# Side-chain edits in a minibinder against a Segatella copri head decoration protein

The starting design was a 66-residue, three-helix minibinder modelled against the head decoration protein of Segatella copri, or possibly one domain of it. None of the binders described here was made or assayed, and all structures and binding effects are computed.

Target sequence: MNQELKTTKKQIVFGEDSVIIQKWEGDIKGGRALDWTGVKDEVLYAGRVIVTDGKGTYKPLPIETDNYKALGTASDPLEHYKYAGVLYRSILNGEPAAIMTAGQVNKVAAKAANGADYPDAFLTAMPKIALVSDEDANKFDESDATMDKD

Starting binder sequence: SNYSSAAKRKEERFRRIMRDKYGYSEEDIDEFLERLHKNYAKYEPNLSIKELYELFLYFLKKKRQQ

Predicted complex (target, then binder):
Amino acid sequence: MNQELKTTKKQIVFGEDSVIIQKWEGDIKGGRALDWTGVKDEVLYAGRVIVTDGKGTYKPLPIETDNYKALGTASDPLEHYKYAGVLYRSILNGEPAAIMTAGQVNKVAAKAANGADYPDAFLTAMPKIALVSDEDANKFDESDATMDKD
Amino acid sequence: SNYSSAAKRKEERFRRIMRDKYGYSEEDIDEFLERLHKNYAKYEPNLSIKELYELFLYFLKKKRQQ
């Protein structure tokens, strides 16, 4: 029972990683154990921002409501953490993290999976990670977006 | 469904816009929304209608490539 449920979740998650990660161009060599302290998620999805203390600790950047937590906040445990990259593959607690440092990420798929847009500070710090968008979506009539307010 | 009332209303509007204004088939819209719920059922994504449209276009392109 529990193995079947776990296998099903993992299969679904892995089936979507190729939607989220469009192109791999570089990574941190070898897998990394993540610090899961305070992490409530059962699954960390591909595209999740990973941060590091520069001393061998890697941690998923927390998402608060609809936004990634900012780095550099005084007296915060992550105050001196820096951006390391994004998960290349979705993982469960205890699995090694494959951390991509250069490549192409499907912007809306990563947002759908992780629940937040990438902060500008992340994109500035990681210029080799490009967000891919579908230009055909620019045909969308912006007046249709305002219908959400009804 | 595990989605909030606001999320359900957004998806209903997405469906109506895609079907009635942009002419996509109900079958493709149903399949996309089913896939979205199945793959992200634990977490309710805060996507705008435009973002849903972009993801839907990507879903259709991947489906046609397979």

The binder's first helix lay along the target's acidic tail, with Lys21 forming salt bridges to target Asp141 and Asp144. Its second helix met target Ile12, Glu16, Ala112 and Ala113. Its third covered target Val108, Ala137 and Phe140, pairing Glu51 with target Lys111 and Lys61 with target Asp134 and Asp136.

Each round edited the current lead, initially this design, and was compared with it. All edited positions belong to the binder.

## Round 1

Asparagine in place of Tyr43, leucine in place of Ile49 and arginine in place of Lys62 were predicted to boost binding. Asn43, on the second helix, kept the tyrosine's contact with target Gly115 and added hydrogen bonds to the backbone of Ala112 and Ala113, a natural role for a short amide. On the third helix, Leu49 still covered target Phe140 and also reached Ala145. Arg62 hydrogen-bonded to target Ser18 and lay against Val19, where lysine had found no steady partner. Any of these gains could have contributed, and the variant became the current lead.

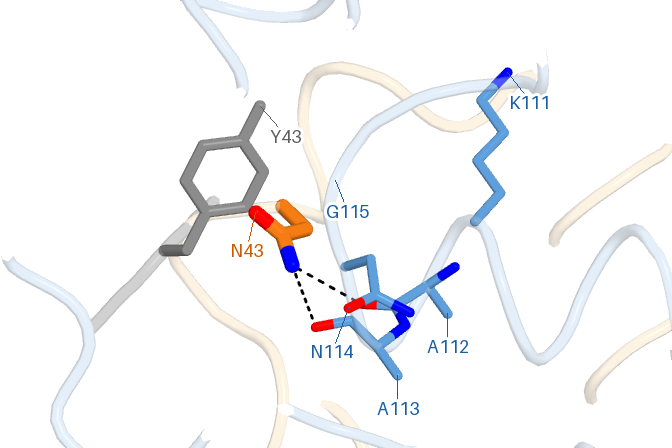
Asparagine in place of Tyr43 near target Lys111 to Gly115, with the old binder laid onto the new pose; the old side chain is gray, the new one orange and target residues blue. The close-ups each come from a single predicted structure, whose polar contacts are dashed; the description keeps to bonds found in a majority of the models.

## Round 2

Glutamate in place of Asp20, lysine in place of Tyr22 and isoleucine in place of Tyr58 left computed binding essentially unchanged. Position 20 remained free of the target. Tyr22 had rested on target Phe140 and hydrogen-bonded to the Asp141 backbone, while Tyr58 had engaged target Asn106, Val108 and Asp134. Both replacements only grazed the surface. Binder Lys21 gained contact with target Met147, but why the losses cost so little was unclear. The edits were not kept.

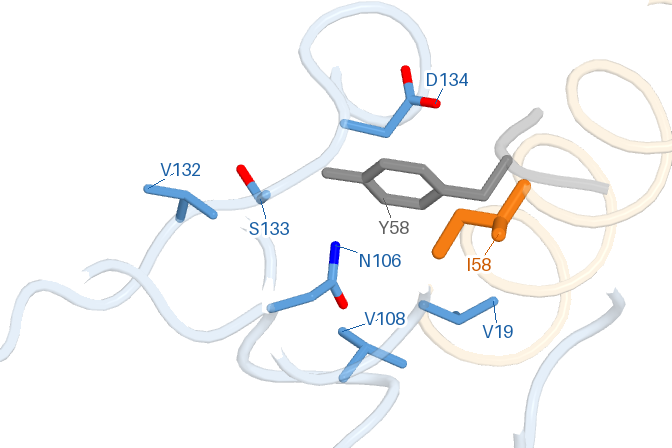
Isoleucine in place of Tyr58, with target Val19, Asn106, Val108 and Asp134.

## Round 3

With glutamate in place of Arg9 and isoleucine in place of Tyr40, computed binding held level. Arg9, on the first helix, had only brushed target Asp150, and glutamate made no lasting contact. Ile40 gave up the tyrosine's contacts with target Phe14 and Ala113 but stayed against Ala112, which may have been enough. The current lead was retained.

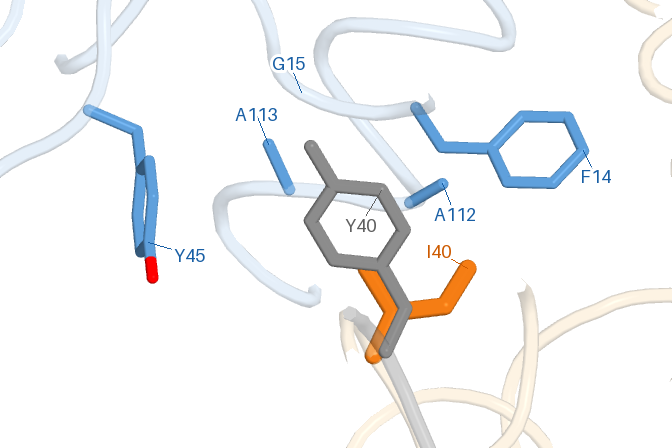
Isoleucine in place of Tyr40, with target Phe14, Ala112 and Ala113.

## Round 4

Glycine in place of Arg13 and alanine in place of Glu51 were predicted to diminish binding sharply. Gly13 lost the arginine's hydrogen bond to the target Asp144 backbone, and glycine also tends to loosen helices. Ala51 still touched target Val108 but could not pair with Lys111, and binder Tyr58 slipped off Val108. Removing the acid near target Asp117 might have eased repulsion, but evidently not enough to offset these changes. Both edits were dropped.

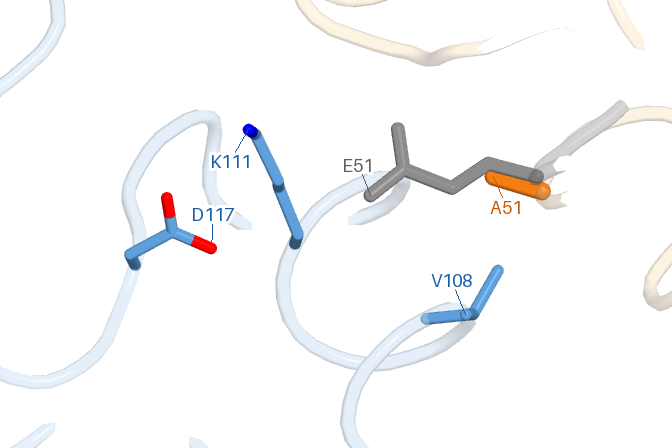
Alanine in place of Glu51, with target Val108, Lys111 and Asp117.

## Round 5

Given isoleucine in place of Arg16, valine in place of Glu51 and tyrosine in place of Lys61, computed binding went down steeply. The variant could not be placed reliably on the target and was discarded. Arg16 had had no steady partner, so the likelier cause was the removal of the third helix's salt bridges to target Lys111, Asp134 and Asp136.

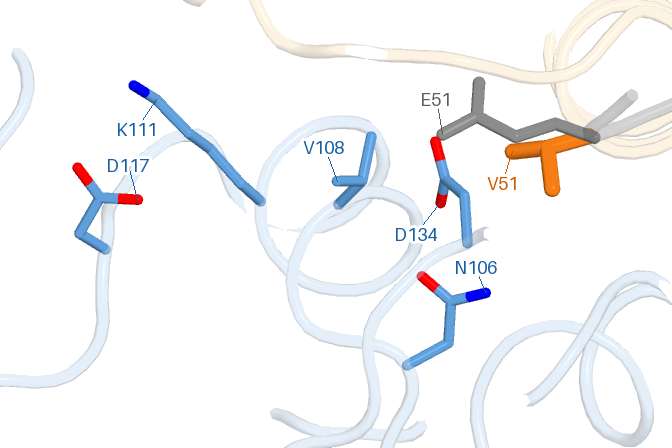
Valine in place of Glu51, with target Val108, Lys111 and Asp117.

## Round 6

Asparagine in place of Arg9 and histidine in place of Leu55 were predicted to diminish binding greatly. No dependable pose emerged, and neither edit was kept. Since position 9 had tolerated glutamate in round 3, suspicion fell on His55. Leucine had nestled against target Val108 and Ala112, a nonpolar patch probably ill suited to a polar ring.

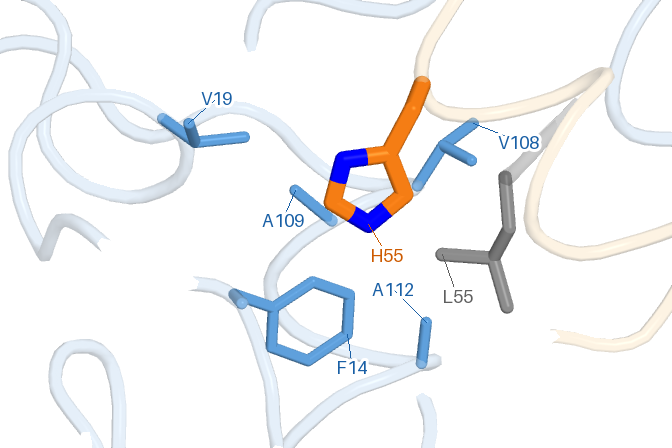
Histidine in place of Leu55, with target Val108, Ala109 and Ala112.

## Round 7

With phenylalanine in place of Glu44 and lysine in place of Asn46, computed binding went up. Position 44 had no steady target contact before or after. At the end of the second helix, Lys46 preserved the asparagine's hydrogen bonds to the backbone of target Lys111 and Gly115, added one to the Thr65 backbone and formed a salt bridge with Asp66. Placing a positive charge beside that acid plausibly explained the gain, although the edits were not tested separately. This became the current lead.

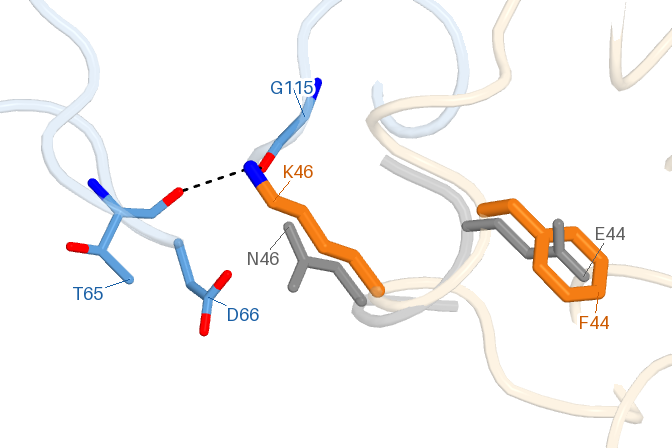
Lysine in place of Asn46 and phenylalanine in place of Glu44, with target Thr65, Asp66 and Gly115.

## Round 8

Histidine in place of Tyr53 and glutamate in place of Arg62 sent computed binding down. The smaller ring at 53 kept target Ala137 and Phe140 but no longer reached Lys139, and binder Lys50 lost a hydrogen bond to target Asn138. Glu62 still touched target Val19, though extra negative charge may have been unwelcome against this acidic target. The variant was set aside.

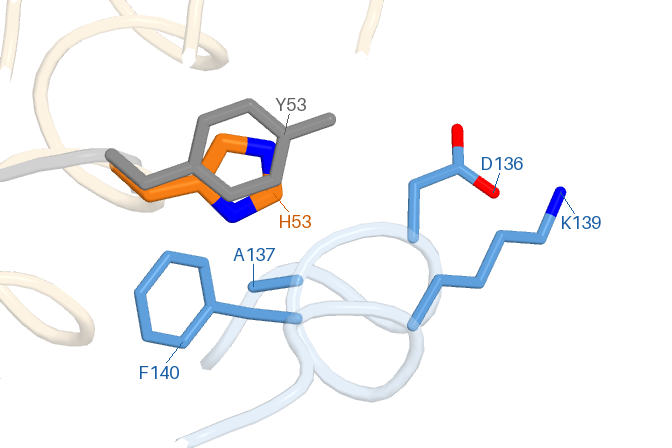
Histidine in place of Tyr53, with target Ala137, Lys139 and Phe140.

## Round 9

A large drop in computed binding followed phenylalanine in place of Leu47 and methionine in place of Leu49. Both kept their partners: target Lys111 and Ala112 for loop position 47, and Phe140 for 49. Elsewhere, binder Lys42 lost its salt bridge to target Asp41, and binder Asn43 its hydrogen bond to the target Ala113 backbone. The new shapes may have nudged the second helix out of position. The current lead stood.

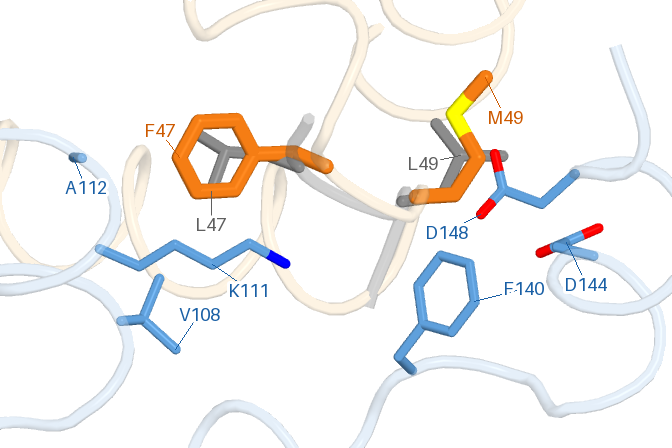
Methionine in place of Leu49 and phenylalanine in place of Leu47, with target Lys111, Ala112 and Phe140.

## Round 10

Methionine in place of His37 and arginine in place of Lys38, both on the second helix, were predicted to boost binding. Position 37 stayed clear of the target, whereas Arg38 settled against target Ile12, which lysine had not steadily held in the current lead. Binder Tyr40 and Lys21 also gained packing on target Glu16 and Asp144, respectively, while binder Arg13 left target Met147. Closer seating may have accounted for the improvement, and both edits were carried forward.

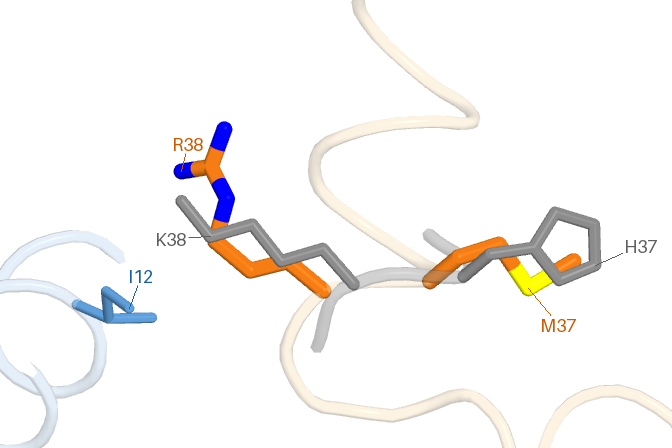
Arginine in place of Lys38 and methionine in place of His37, with target Ile12.

## Round 11

Computed binding went far down with arginine in place of Lys21 and arginine in place of Leu49. The variant had no trustworthy pose and was rejected. Arg21 preserved the charge facing target Asp141 and Asp144, albeit with a different shape. Arg49 seemed the more disruptive edit, putting a charge where leucine had covered target Phe140 and Ala145.

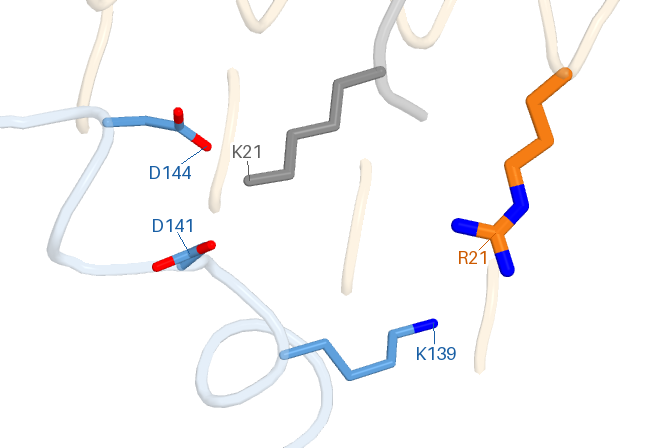
Arginine in place of Lys21 near target Lys139, Asp141 and Asp144, with the variant laid onto the earlier design's pose.

## Round 12

Histidine in place of Lys21, valine in place of Leu49 and isoleucine in place of Glu54 were predicted to diminish binding severely. His21 offered a hydrogen bond to target Asp144 instead of salt bridges, and the shorter Val49 missed target Ala145. Ile54 kept target Val108 and Ala137 but lost Ser133 and could not hydrogen-bond to the Asp134 backbone. Binder Lys61 also parted from target Asp134. The damage was probably shared, and no edit was kept.

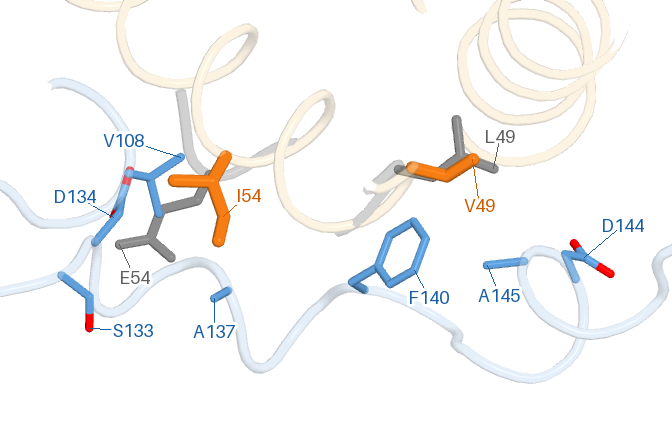
Isoleucine in place of Glu54 and valine in place of Leu49, with target Val108, Asp134, Ala137, Phe140 and Ala145.

## Round 13

With tyrosine in place of Lys21, asparagine in place of Arg35 and arginine in place of Leu47, computed binding fell heavily. No convincing pose was found. The edits removed the charges that had paired with target Asp141, Asp144 and Glu16, and put a positive one where leucine had rested on target Lys111. Any of these could have been costly, and the current lead remained.

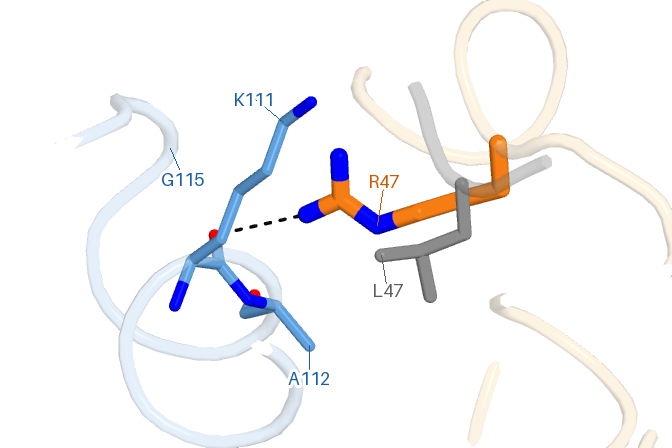
Arginine in place of Leu47, with target Lys111, Ala112 and Gly115.

## Round 14

Tryptophan in place of Met18 and asparagine in place of Tyr58 drove computed binding far down. Trp18 pressed on target Phe140, which methionine had only skimmed, but binder Tyr22 lost its hold there, suggesting crowding. Asn58 abandoned target Val19. Because isoleucine at 58 had been tolerated with little contact in round 2, either the bulk at 18 or the polarity at 58 may have been responsible. Neither was adopted.

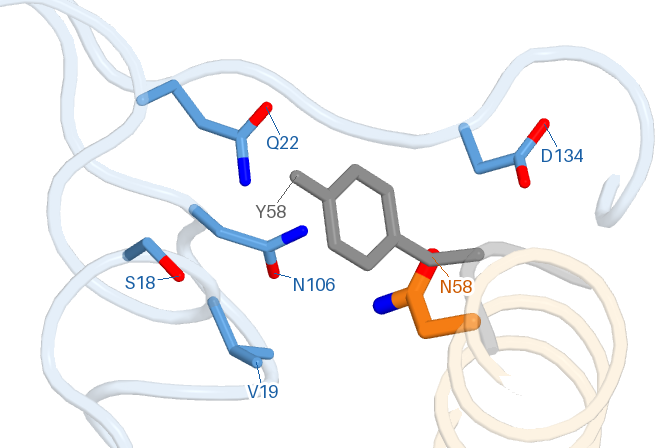
Asparagine in place of Tyr58, with target Val19, Asn106 and Asp134.

## Round 15

Leucine in place of Arg13 and phenylalanine in place of Glu51 were predicted to diminish binding substantially. The pose became uncertain, and the variant was dropped. These nonpolar side chains could replace neither the arginine's hydrogen bonds to the backbone of target Asp144 and Thr146 nor the glutamate's salt bridge to Lys111. As in round 4, the two positions changed together and could not be judged apart.

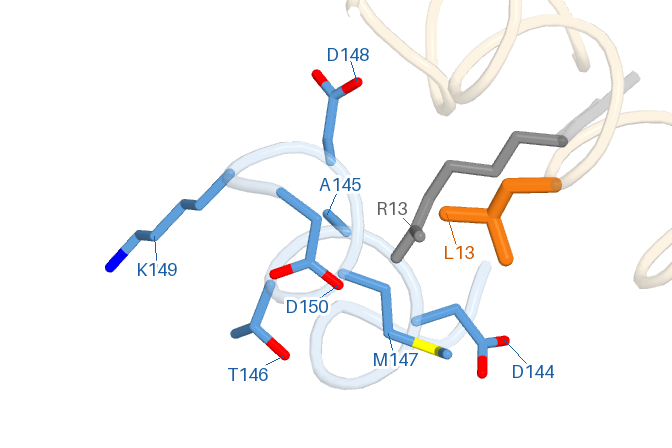
Leucine in place of Arg13, with target Asp144 to Asp150.

## Round 16

Computed binding went down sharply with phenylalanine in place of Tyr40, tyrosine in place of Asn43 and lysine in place of Arg62. Phe40 traded target Glu16 for Ile12, and Lys62 kept the arginine's partners. Tyr43 lay across target Ala113 to Gly115 without the asparagine's backbone hydrogen bonds, and binder Lys42 lost its salt bridge to target Asp41. The added packing elsewhere apparently did not make up for these polar links. The edits were discarded.

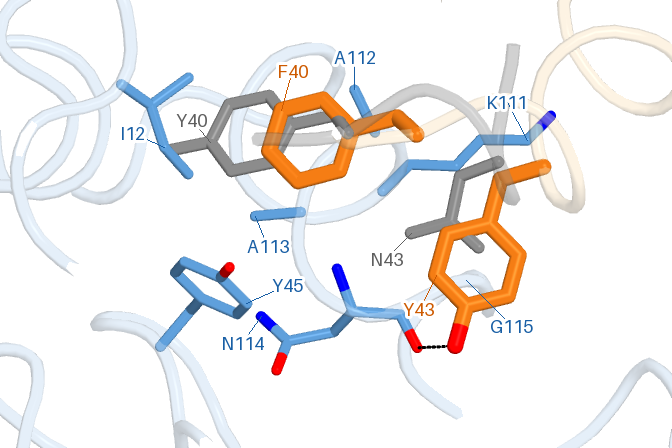
Phenylalanine in place of Tyr40 and tyrosine in place of Asn43, with target Ile12, Tyr45 and Ala112 to Gly115.

## Round 17

Lysine in place of Tyr22, phenylalanine in place of Asn39 and threonine in place of Leu47 were predicted to diminish binding greatly. Lys22 left target Phe140 for the Lys139 backbone, and binder Lys21 lost its salt bridge to target Asp141. Phe39 kept target Ile12 and Tyr45 and added Glu16, while Thr47 hardly reached target Ala112. Lysine at 22 had been tolerated in round 2, which made the shortened side chain at 47 a plausible cause. The current lead was unchanged.

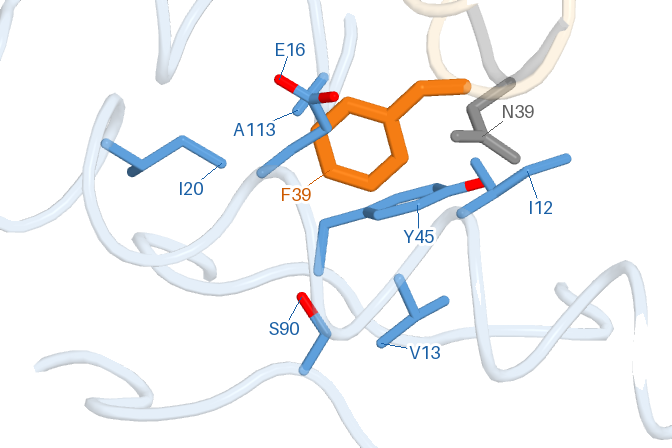
Phenylalanine in place of Asn39, with target Ile12, Glu16 and Tyr45.

## Round 18

With tyrosine in place of Ile17, tyrosine in place of Glu51 and arginine in place of Tyr53, computed binding went far down. The variant lacked a reliable pose and was not kept. It added bulk beside target Asp144, removed the acid facing Lys111 and took an aromatic ring off Ala137 and Phe140. The result matched every other variant lacking Glu51, though none changed that residue alone.

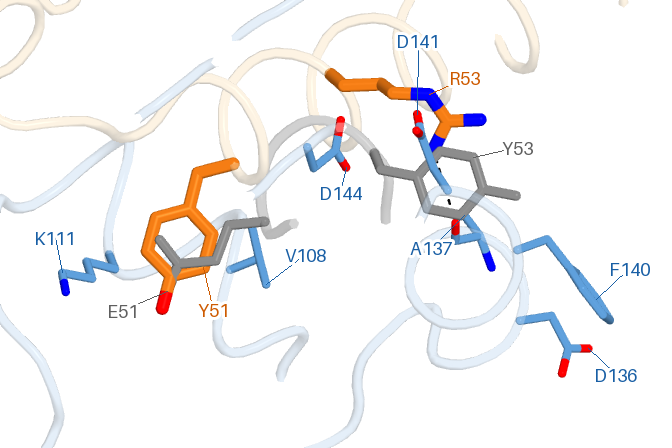
Arginine in place of Tyr53 and tyrosine in place of Glu51, with target Val108, Lys111, Ala137 and Phe140.

## The resulting design and the target's preferences

The best design was the lead from round 10, carrying Met37, Arg38, Asn43, Phe44, Lys46, Leu49 and Arg62. It was predicted to bind far better than the starting design, with a confidently modelled interface.

Final binder sequence: SNYSSAAKRKEERFRRIMRDKYGYSEEDIDEFLERLMRNYAKNFPKLSLKELYELFLYFLKRKRQQ

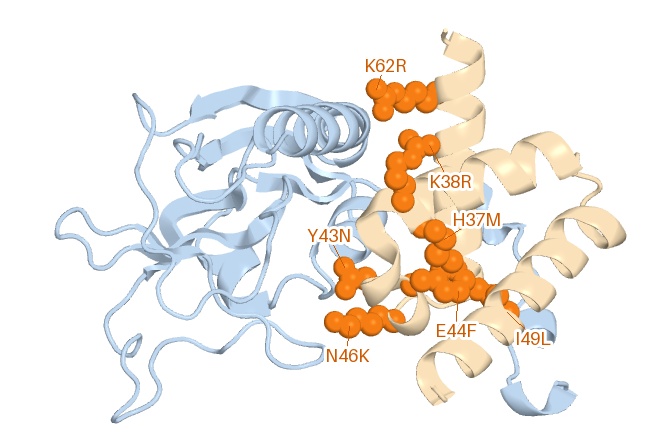
The final complex, with the target in pale blue, the binder in pale orange and side chains that differ from the start as orange spheres.

Because edits always came in groups, preferences at single positions remain inferences. The predictions favored a nonpolar center, with binder Leu47 and Leu55 on the target patch around Val108 and Ala112, and binder Leu49 and Tyr53 on target Phe140. Around it they favored matched charges: binder Glu51 opposite target Lys111, and lysines at binder positions 21, 46 and 61 facing target aspartates. Binder Arg13, Asn43 and Glu54 supplied hydrogen bonds to the target backbone, while binder Arg38 and Arg62 extended the interface to target Ile12 and Val19.

Binder positions 9, 20, 22, 40 and 58 each accepted some change without a predicted cost. The predictions argued against removing the charges at 21 and 51, exchanging backbone hydrogen bonds for bulk, and putting polar or poorly fitting side chains at 47, 49 and 55.